# Refining an antibody against a Rhodobacterales NAD-binding protein

The target is an NAD-binding protein from Rhodobacterales, possibly just one domain of it: MTAKVLNNMLAASHTAMTRLVLDWGDTQGVDEDKLLALIASASGQNWLASGFDAIEFARDGFGDDNSIGILAKDVSAALYIAPDSNTALPEAVQTAIRQLKPRVKS

The starting binder is an antibody Fv: VH: EVQLVQSGAELKKPGESLKISCKASGYSFELHDIVWVRQMPGEGLEWMGSILPALDEIRYSLSFEGRVTFSVDKSTTTAYLQWSSLKVSDSAIYYCAREVEFEPFIDYFDPWGQGTLVTVSS VL: DIVMTQSPSSLSASVGDRVTITCRASQSIGFLLNWYQQKPGKAPKVLIYAASRLQSGIPSRFSGSGSGSHFTLTISSLQPEDFATYYCQEYYSRGPLTFGQGTKVEIK

The predicted pose of the binder on its target:
């Protein structure tokens, strides 16, 4: 339970950051497939980036009952059971997750 | 091949202790929860709780907390379910299963052990 | 705790029949639902996970659908080896986890 909650915070963070990185890549004309391949071989490697084509929800936007929404709820659970200091980063991740829109492959 | 092999059927009397085993093979034992499920005669499946070997993180269902103990031996990749004092109402089939997670919030039990029949009668 | 209610509790059917089993949750659980099959004297086996995803090695006549609080398992053409008890299981609560009470499918 605690281990799963901690892992899911990382999964939420990977989702938020990878999606942001891909969005910023779009504004700079960076090919999504090439960027993901680079990330998979480099220090930015993470579960979402490496599995982006295989993970069913990787491109989803936020919905109350979809995978993206469940990640936000998991961060809330983590914040509730380990509430001490240093909550700003998890809260920022949760905000970013709630703002995700569907990502269309060009 | 991933396998969970459970110890054999037990015939016990009320008040006796019992420890049954679940031997795992074919996967990274420490990284997946082992769950325990009770099935009383003629009834459905009831989640008893889980143990994560890597961290000895144990969770009991409220119905079973204080009534059973979960443990693991990482060197033999074996999980254990233990009673200190059996009751007739503990008569059931007990399954172990591996909890598998393919995504952070998608998981299920696969495989299951073959079950251990525990009969407690005076 | 989340209560999972299956219907029907039992049914009789013939080989070749289309069978539908439902599972209702006492609150929304998104898609966090599994289906298991248990044959007499055997351990349960996962058929469907995440409401609708078919486990590897499971015949395509099995399908799952639904989200929120209402879910169905469908067997499009019942085979002799499908006579078993079927259980839904939520994993939204992260523990305690809850199984439905089971649906027994018997030969007519």
């Amino acid at each position: 339970m605690t281990a799963k909650v901690l892992n899911n915070m990382l999964a939420a963070s990977h989702t938020a950051m990878t999606r942001l990185v891909l969005d910023w890549g779009d504004t700079q004309g960076v090919d999504e497939d090439k960027l993901l391949a680079l990330i998979a071989s480099a220090s930015g490697q993470n579960w979402l980036a490496s599995g982006f084509d295989a993970i069913e929800f990787a491109r989803d936007g936020f919905g109350d009952d979809n995978s993206i929404g469940i990640l936000a709820k998991d961060v809330s659970a983590a914040l509730y059971i380990a509430p001490d200091s240093n909550t700003a980063l998890p809260e920022a991740v949760q905000t970013a997750i709630r703002q995700l829109k569907p990502r269309v492959k060009s | 091949e991933v396998q969970l092999v459970q110890s054999g059927a037990e015939l016990k009397k009320p008040g006796e202790s019992l420890k049954i085993s679940c031997k795992a093979s074919g996967y990274s034992f420490e990284l997946h929860d082992i769950v325990w499920v009770r099935q009383m005669p003629g009834e459905g499946l009831e989640w008893m709780g889980s143990i994560l070997p890597a961290l000895d993180e144990i969770r009991y269902s409220l119905s079973f907390e204080g009534r059973v103990t979960f443990s693991v031996d990482k060197s033999t990749t074996t999980a254990y379910l233990q009673w200190s004092s059996l009751k007739v109402s503990d008569s059931a089939i007990y399954y172990c299963a591996r909890e598998v997670e393919f995504e952070p919030f998608i998981d299920y039990f696969d495989p299951w052990g073959q079950g251990t029949l525990v009969t407690v009668s005076s | 705790d989340i209560v999972m209610t299956q219907s029907p509790s039992s049914l009789s059917a013939s080989v070749g029949d289309r069978v539908t089993i439902t599972c209702r949750a006492s609150q929304s659980i998104g898609f966090l639902l599994n289906w298991y099959q248990q044959k007499p004297g055997k351990a349960p086996k996962v058929l469907i996970y995440a409401a609708s995803r078919l486990q590897s090695g499971i015949p395509s006549r099995f399908s799952g659908s639904g989200s929120g609080s209402h879910f169905t398992l469908t067997i499009s053409s019942l085979q002799p080896e499908d006579f078993a008890t079927y259980y839904c299981q939520e994993y939204y609560s992260r523990g305690p986890l809850t199984f439905g009470q089971g649906t027994k499918v018997e030969i007519k």

Numbering is sequential along each chain. Binder residues are marked heavy or light, and unmarked ones belong to the target. Every structure and outcome here is computed, and nothing has been measured.

The site spans the target's N-terminus (M1 to N8), W47, the loop residues E56 and F57, and a largely helical stretch from D65 to A77. Initially, heavy E57 hydrogen-bonds to the backbone of M1, T2 and A3, while heavy F105 covers a hydrophobic patch formed by F57, I70 and L71, with S67 alongside. Salt bridges join heavy E99 and D107 to K4, light R53 to E56, and light R94 to D74.

Each candidate is built from the reference, the best design so far, and compared with it.

## 1. Light R94V

This CDR-L3 replacement is predicted to be tolerated, scoring about level with the reference. Arginine's salt bridge to D74 gives way to a nonpolar contact between valine and M1. The two may be worth about the same, since exposed salt bridges often contribute little. The reference stays.

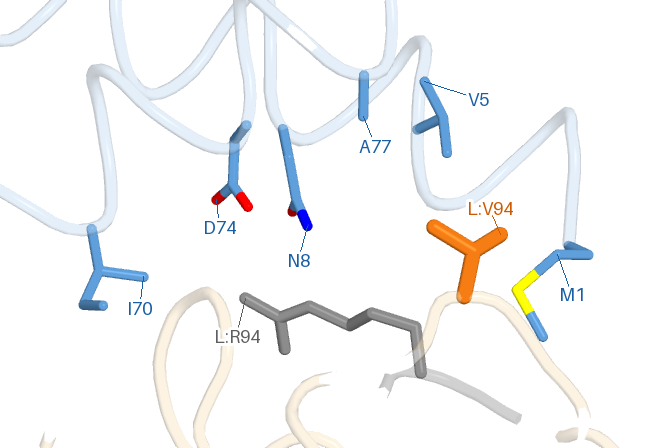
Light R94V near M1, V5, D74 and A77, with the old side chain in gray, the new one in orange and target residues in blue. The close-ups each come from a single predicted structure, whose polar contacts are dashed; the text goes by what most predictions agree on, which may be fewer bonds.

## 2. Heavy L52D and light F31G

The pair scores below the reference and is dropped. Heavy L52, in CDR-H2, only grazes A3, whereas light F31, in CDR-L1, rests against N66, S67 and I70. The candidate has no reliably modelled binding position, so its contacts are unknown. Losing the ring or adding a charge could each be responsible.

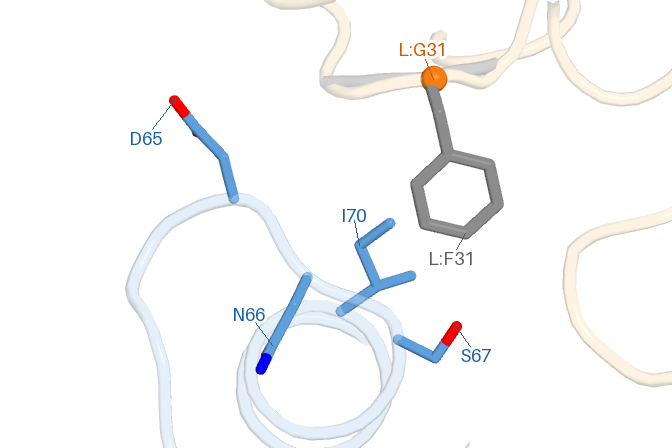
Light F31G near D65, N66, S67 and I70, with the candidate overlaid on the earlier design's pose.

## 3. Heavy D33S and light R53K

Together these are predicted to stabilize the complex, and both enter the reference. In CDR-H1, heavy D33 brushes K4, and serine makes no lasting contact. In CDR-L2, lysine keeps arginine's salt bridge to E56. Heavy E57 loses its hydrogen bond to M1. These contacts do not explain the gain.

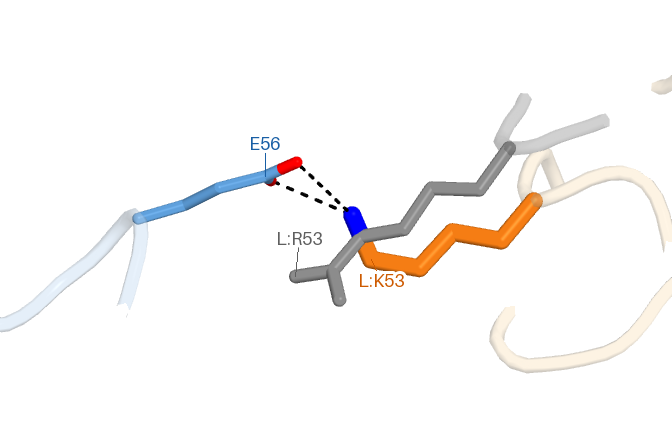
Light R53K beside E56.

## 4. Heavy E101I and P104F

These CDR-H3 replacements are predicted to be damaging, and the reference stands. Heavy E101 lies against K4 and forms a backbone hydrogen bond with it, but isoleucine loses steady contact. Heavy P104 touches only W47, while phenylalanine reaches N8, A11, W47, F57 and L71. The lost K4 interaction may outweigh that wider reach, or the new ring may compete with heavy F105 for F57 and L71.

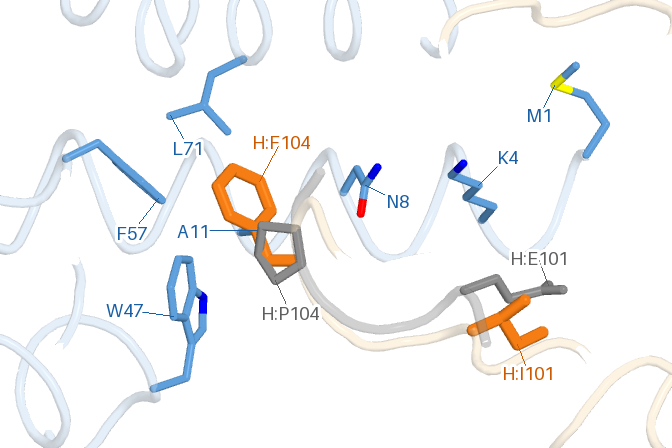
Heavy P104F and E101I with K4, N8, A11, W47, F57 and L71.

## 5. Heavy F105P and light G30A

The candidate scores above the reference and takes its place. Proline keeps heavy F105's contacts with S67 and I70 but gives up F57 and L71. Light A30 settles against D65, which glycine hardly reaches. Elsewhere, heavy E57 gains contact with M1, heavy E101 forms a salt bridge to K4, and heavy F102 meets E56. Both replacements restrict backbone motion and may help shape their loops, though neither is tested alone.

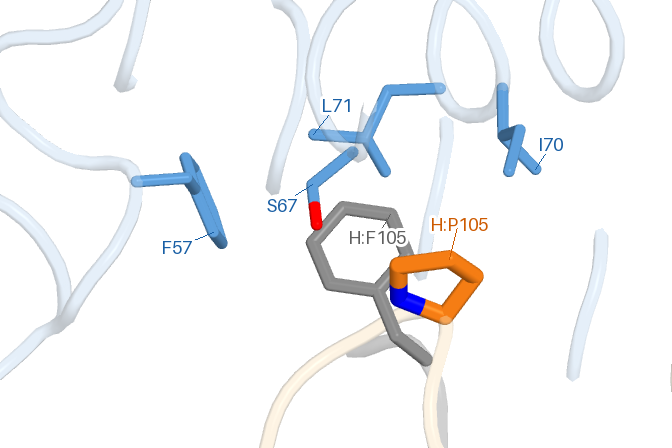
Heavy F105P beside F57, S67, I70 and L71.

## 6. Light R94Y

Tyrosine is predicted to be advantageous and is carried forward. Arginine at this stage touches M1 and pairs with D74. Tyrosine lies against M1, V5, D74 and A77, and hydrogen-bonds to D74. It appears to suit this mixed surface by offering both a broad nonpolar face and a polar tip. The gain comes even though heavy E101 loses its salt bridge to K4.

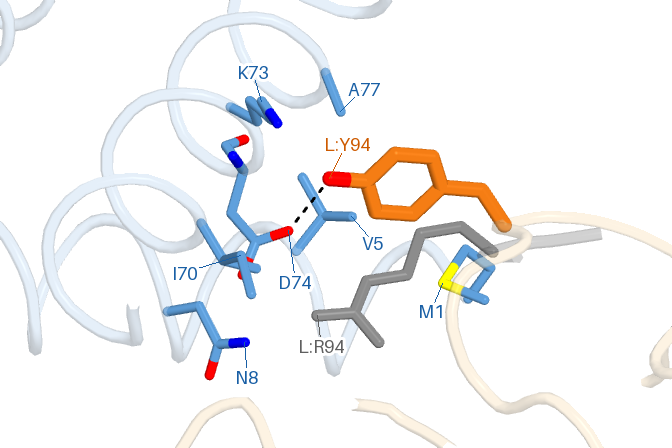
Light R94Y among M1, V5, K73, D74 and A77.

## 7. Heavy P104F

On its own, this replacement is predicted to stabilize the complex, giving a new reference. Proline's contact with W47 is exchanged for F57, S67, I70 and L71, the very residues once covered by heavy F105. Heavy F102 shifts from E56 to A3, heavy E103 leaves W47 and I55, and light S28 gains a hydrogen bond to D65.

Unlike in candidate 4, heavy E101 is intact and heavy P105 leaves room on the patch. Either difference could matter, so a replacement that loses in one setting can be worth retesting in another.

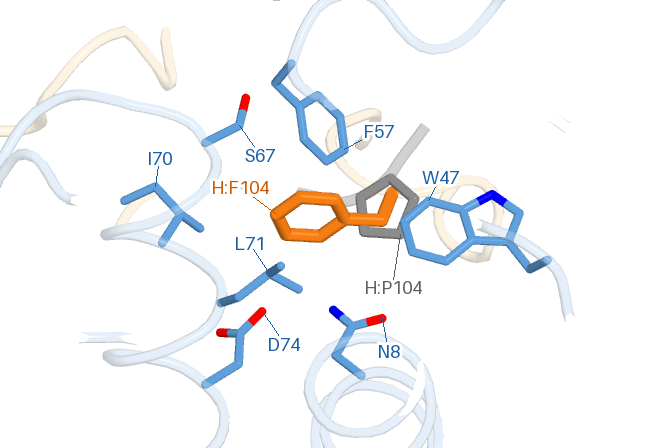
Heavy P104F with W47, F57, S67, I70 and L71.

## 8. Heavy F104A and light Y94R

This combination is predicted to destabilize the complex severely and is discarded. Alanine leaves the hydrophobic patch, touching W47 and making backbone hydrogen bonds to K4 and N8. Light Y94, which in the reference hydrogen-bonds to both K73 and D74, gives way to an arginine that pairs with D74 but sits near the positive K4 and K73. Lost aromatic contact and charge repulsion probably both contribute.

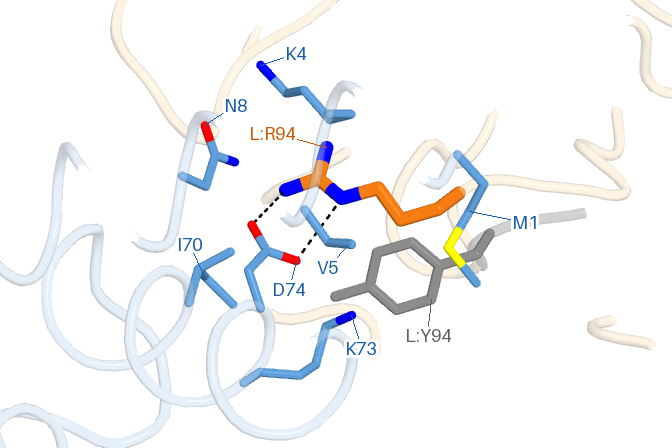
Light Y94R near M1, K4, V5, K73 and D74.

## 9. Light Y92Q

Glutamine at this CDR-L3 position scores far below the reference, so tyrosine stays. Light Y92 leans against K73 and makes a backbone hydrogen bond to it, while glutamine holds no steady contact. Light Y94 also loses its hold on K73. The ring of light Y92 may therefore position the loop for both residues.

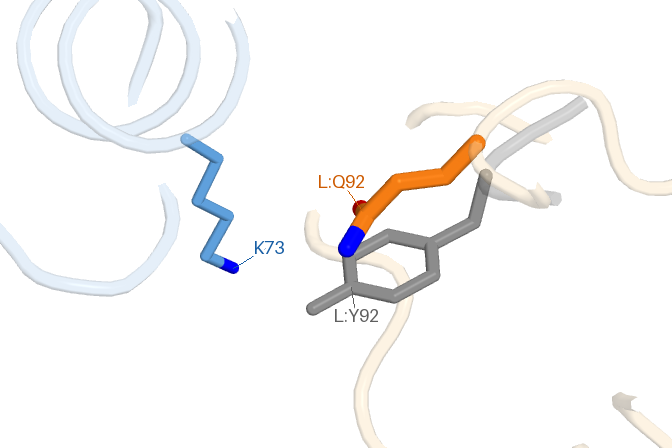
Light Y92Q beside K73.

## 10. Heavy E57N and light F31L

The prediction for this pair is strongly damaging, and neither is kept. Heavy E57, in CDR-H2, hydrogen-bonds to the backbone of M1, T2 and A3, but the shorter, neutral asparagine only skims M1. A carboxylate suits the free backbone NH groups at the start of a helix, so this loss is plausibly costly. Leucine retains light F31's contacts with N66 and I70 but misses S67. The two effects cannot be separated.

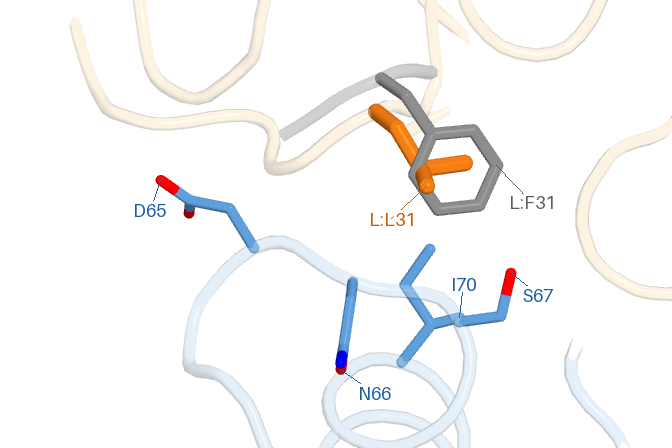
Light F31L near D65, N66, S67 and I70.

## 11. Heavy F104R

Arginine is predicted to destabilize the complex greatly and is rejected. Of phenylalanine's four partners it keeps only I70. It forms a salt bridge with D74, but this brings its charge close to K4 and K73, and light Y94 loses some contact with K73. One ion pair seems poor compensation for an uncovered hydrophobic patch and two like-charged neighbors.

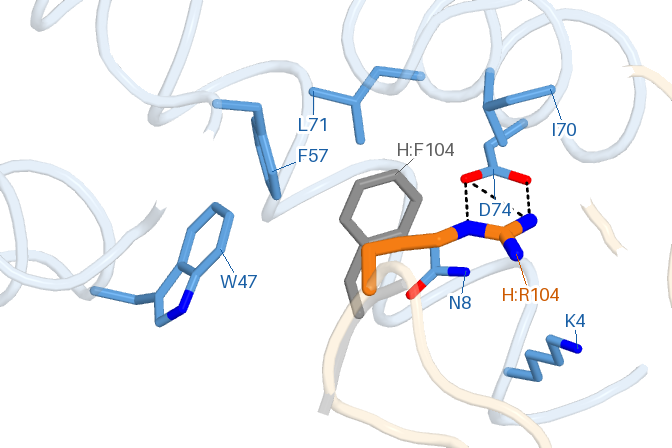
Heavy F104R with K4, F57, I70, L71 and D74.

## 12. Light Y94V

This candidate scores below the reference, which is unchanged. Valine reaches only M1, giving up V5, A77 and the hydrogen bonds to K73 and D74. The result agrees with candidates 1 and 6: valine roughly matches arginine, and tyrosine outscores both.

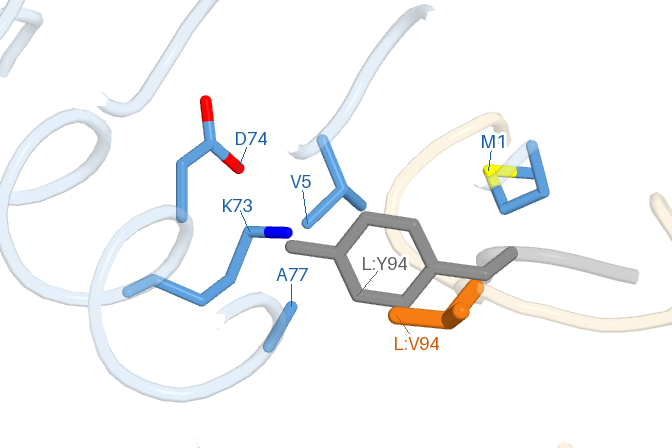
Light Y94V near M1, V5, K73, D74 and A77.

## 13. Heavy F104V and light Y94T

A large predicted destabilization rules out this pair. Where phenylalanine covers the patch, valine only grazes N8, W47, F57 and L71. Threonine makes faint contact with M1, K73 and A77, and its hydroxyl reproduces neither of tyrosine's hydrogen bonds. Both side chains look too short, and a new hydrogen bond from heavy E57 to T2 does not make up the difference.

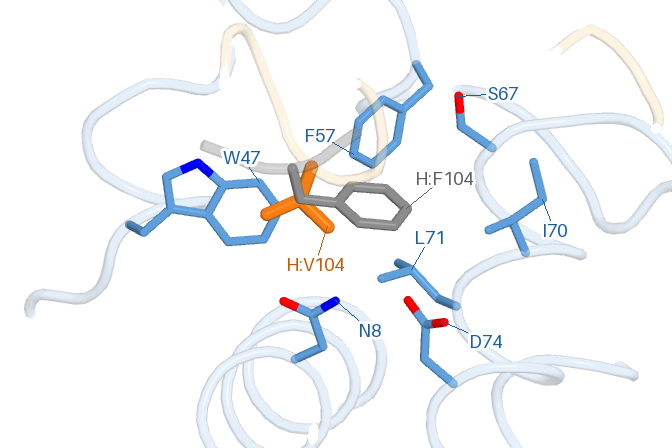
Heavy F104V with N8, W47, F57, I70 and L71.

## 14. Light F31K

Lysine is predicted to be damaging and is not adopted. Phenylalanine's firm contact with N66, S67 and I70 becomes a glancing one with D65, S67 and I70. No salt bridge forms with D65, and a flexible, charged chain probably covers this surface less well than a flat ring.

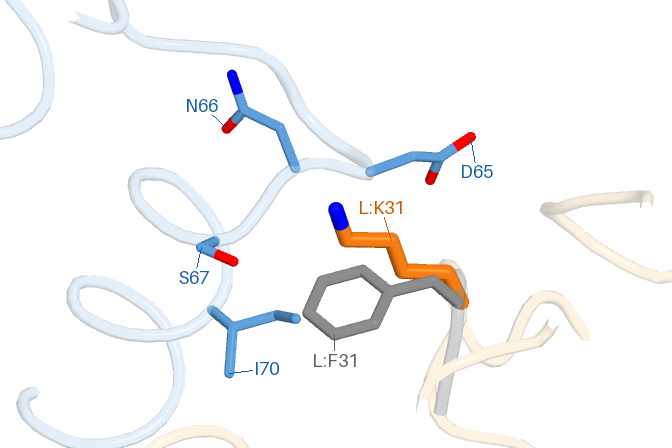
Light F31K near D65, N66, S67 and I70.

## 15. Heavy F104G

Glycine scores below the reference and is set aside. The contacts with F57, S67, I70 and L71 vanish, leaving a backbone hydrogen bond to K4, and light S28 loses its bond to D65. The penalty is smaller than arginine's, perhaps because glycine vacates the patch without adding an unfavorable charge.

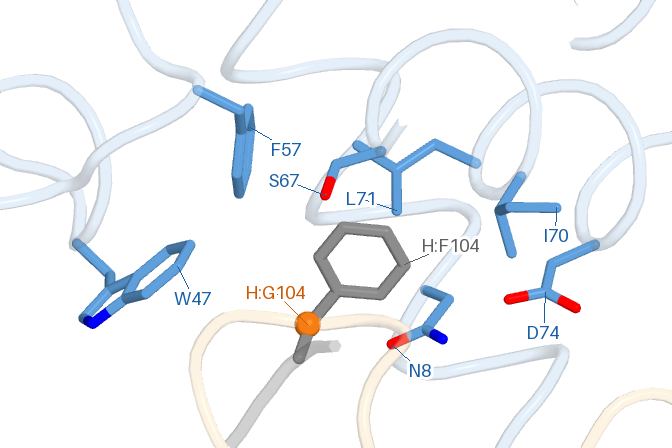
Heavy F104G with F57, S67, I70 and L71.

## The resulting design

Candidate 7 is the best overall, scoring far above the start with a confidently predicted interface. It carries heavy D33S, P104F and F105P, and light G30A, R53K and R94Y.

Its sequence is: VH: EVQLVQSGAELKKPGESLKISCKASGYSFELHSIVWVRQMPGEGLEWMGSILPALDEIRYSLSFEGRVTFSVDKSTTTAYLQWSSLKVSDSAIYYCAREVEFEFPIDYFDPWGQGTLVTVSS VL: DIVMTQSPSSLSASVGDRVTITCRASQSIAFLLNWYQQKPGKAPKVLIYAASKLQSGIPSRFSGSGSGSHFTLTISSLQPEDFATYYCQEYYSYGPLTFGQGTKVEIK

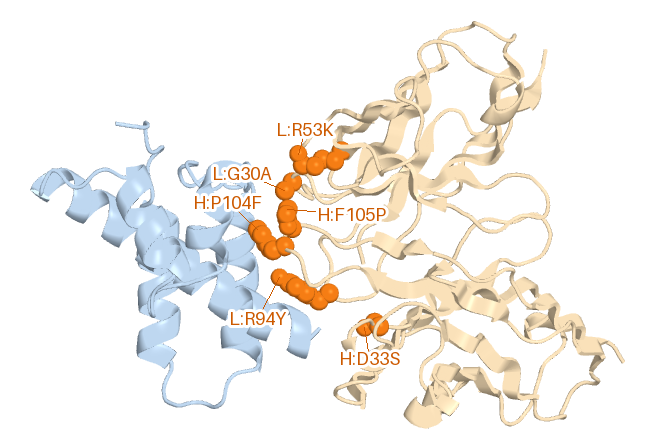
The whole final complex, with the target in pale blue, the binder in pale orange and side chains that differ from the start as orange spheres.

## What this target wants

The predictions favor aromatic side chains at four positions. Heavy F104 covers F57, S67, I70 and L71, with proline as its neighbor at heavy 105. Light Y94 spans M1, V5 and A77 while hydrogen-bonding to K73 and D74. Light Y92 supports the contact with K73, and light F31 covers N66, S67 and I70.

Around these rings, the favored design keeps heavy E57 at the N-terminal backbone, heavy D107 opposite K4 and light K53 opposite E56, though none of these is tested alone.

The predictions argue against shrinking the aromatic residues or exchanging them for polar or charged ones. In particular, avoid reaching for D74 with arginine from heavy 104 or light 94, because K4 and K73 lie close by and tyrosine can engage D74 without adding a charge.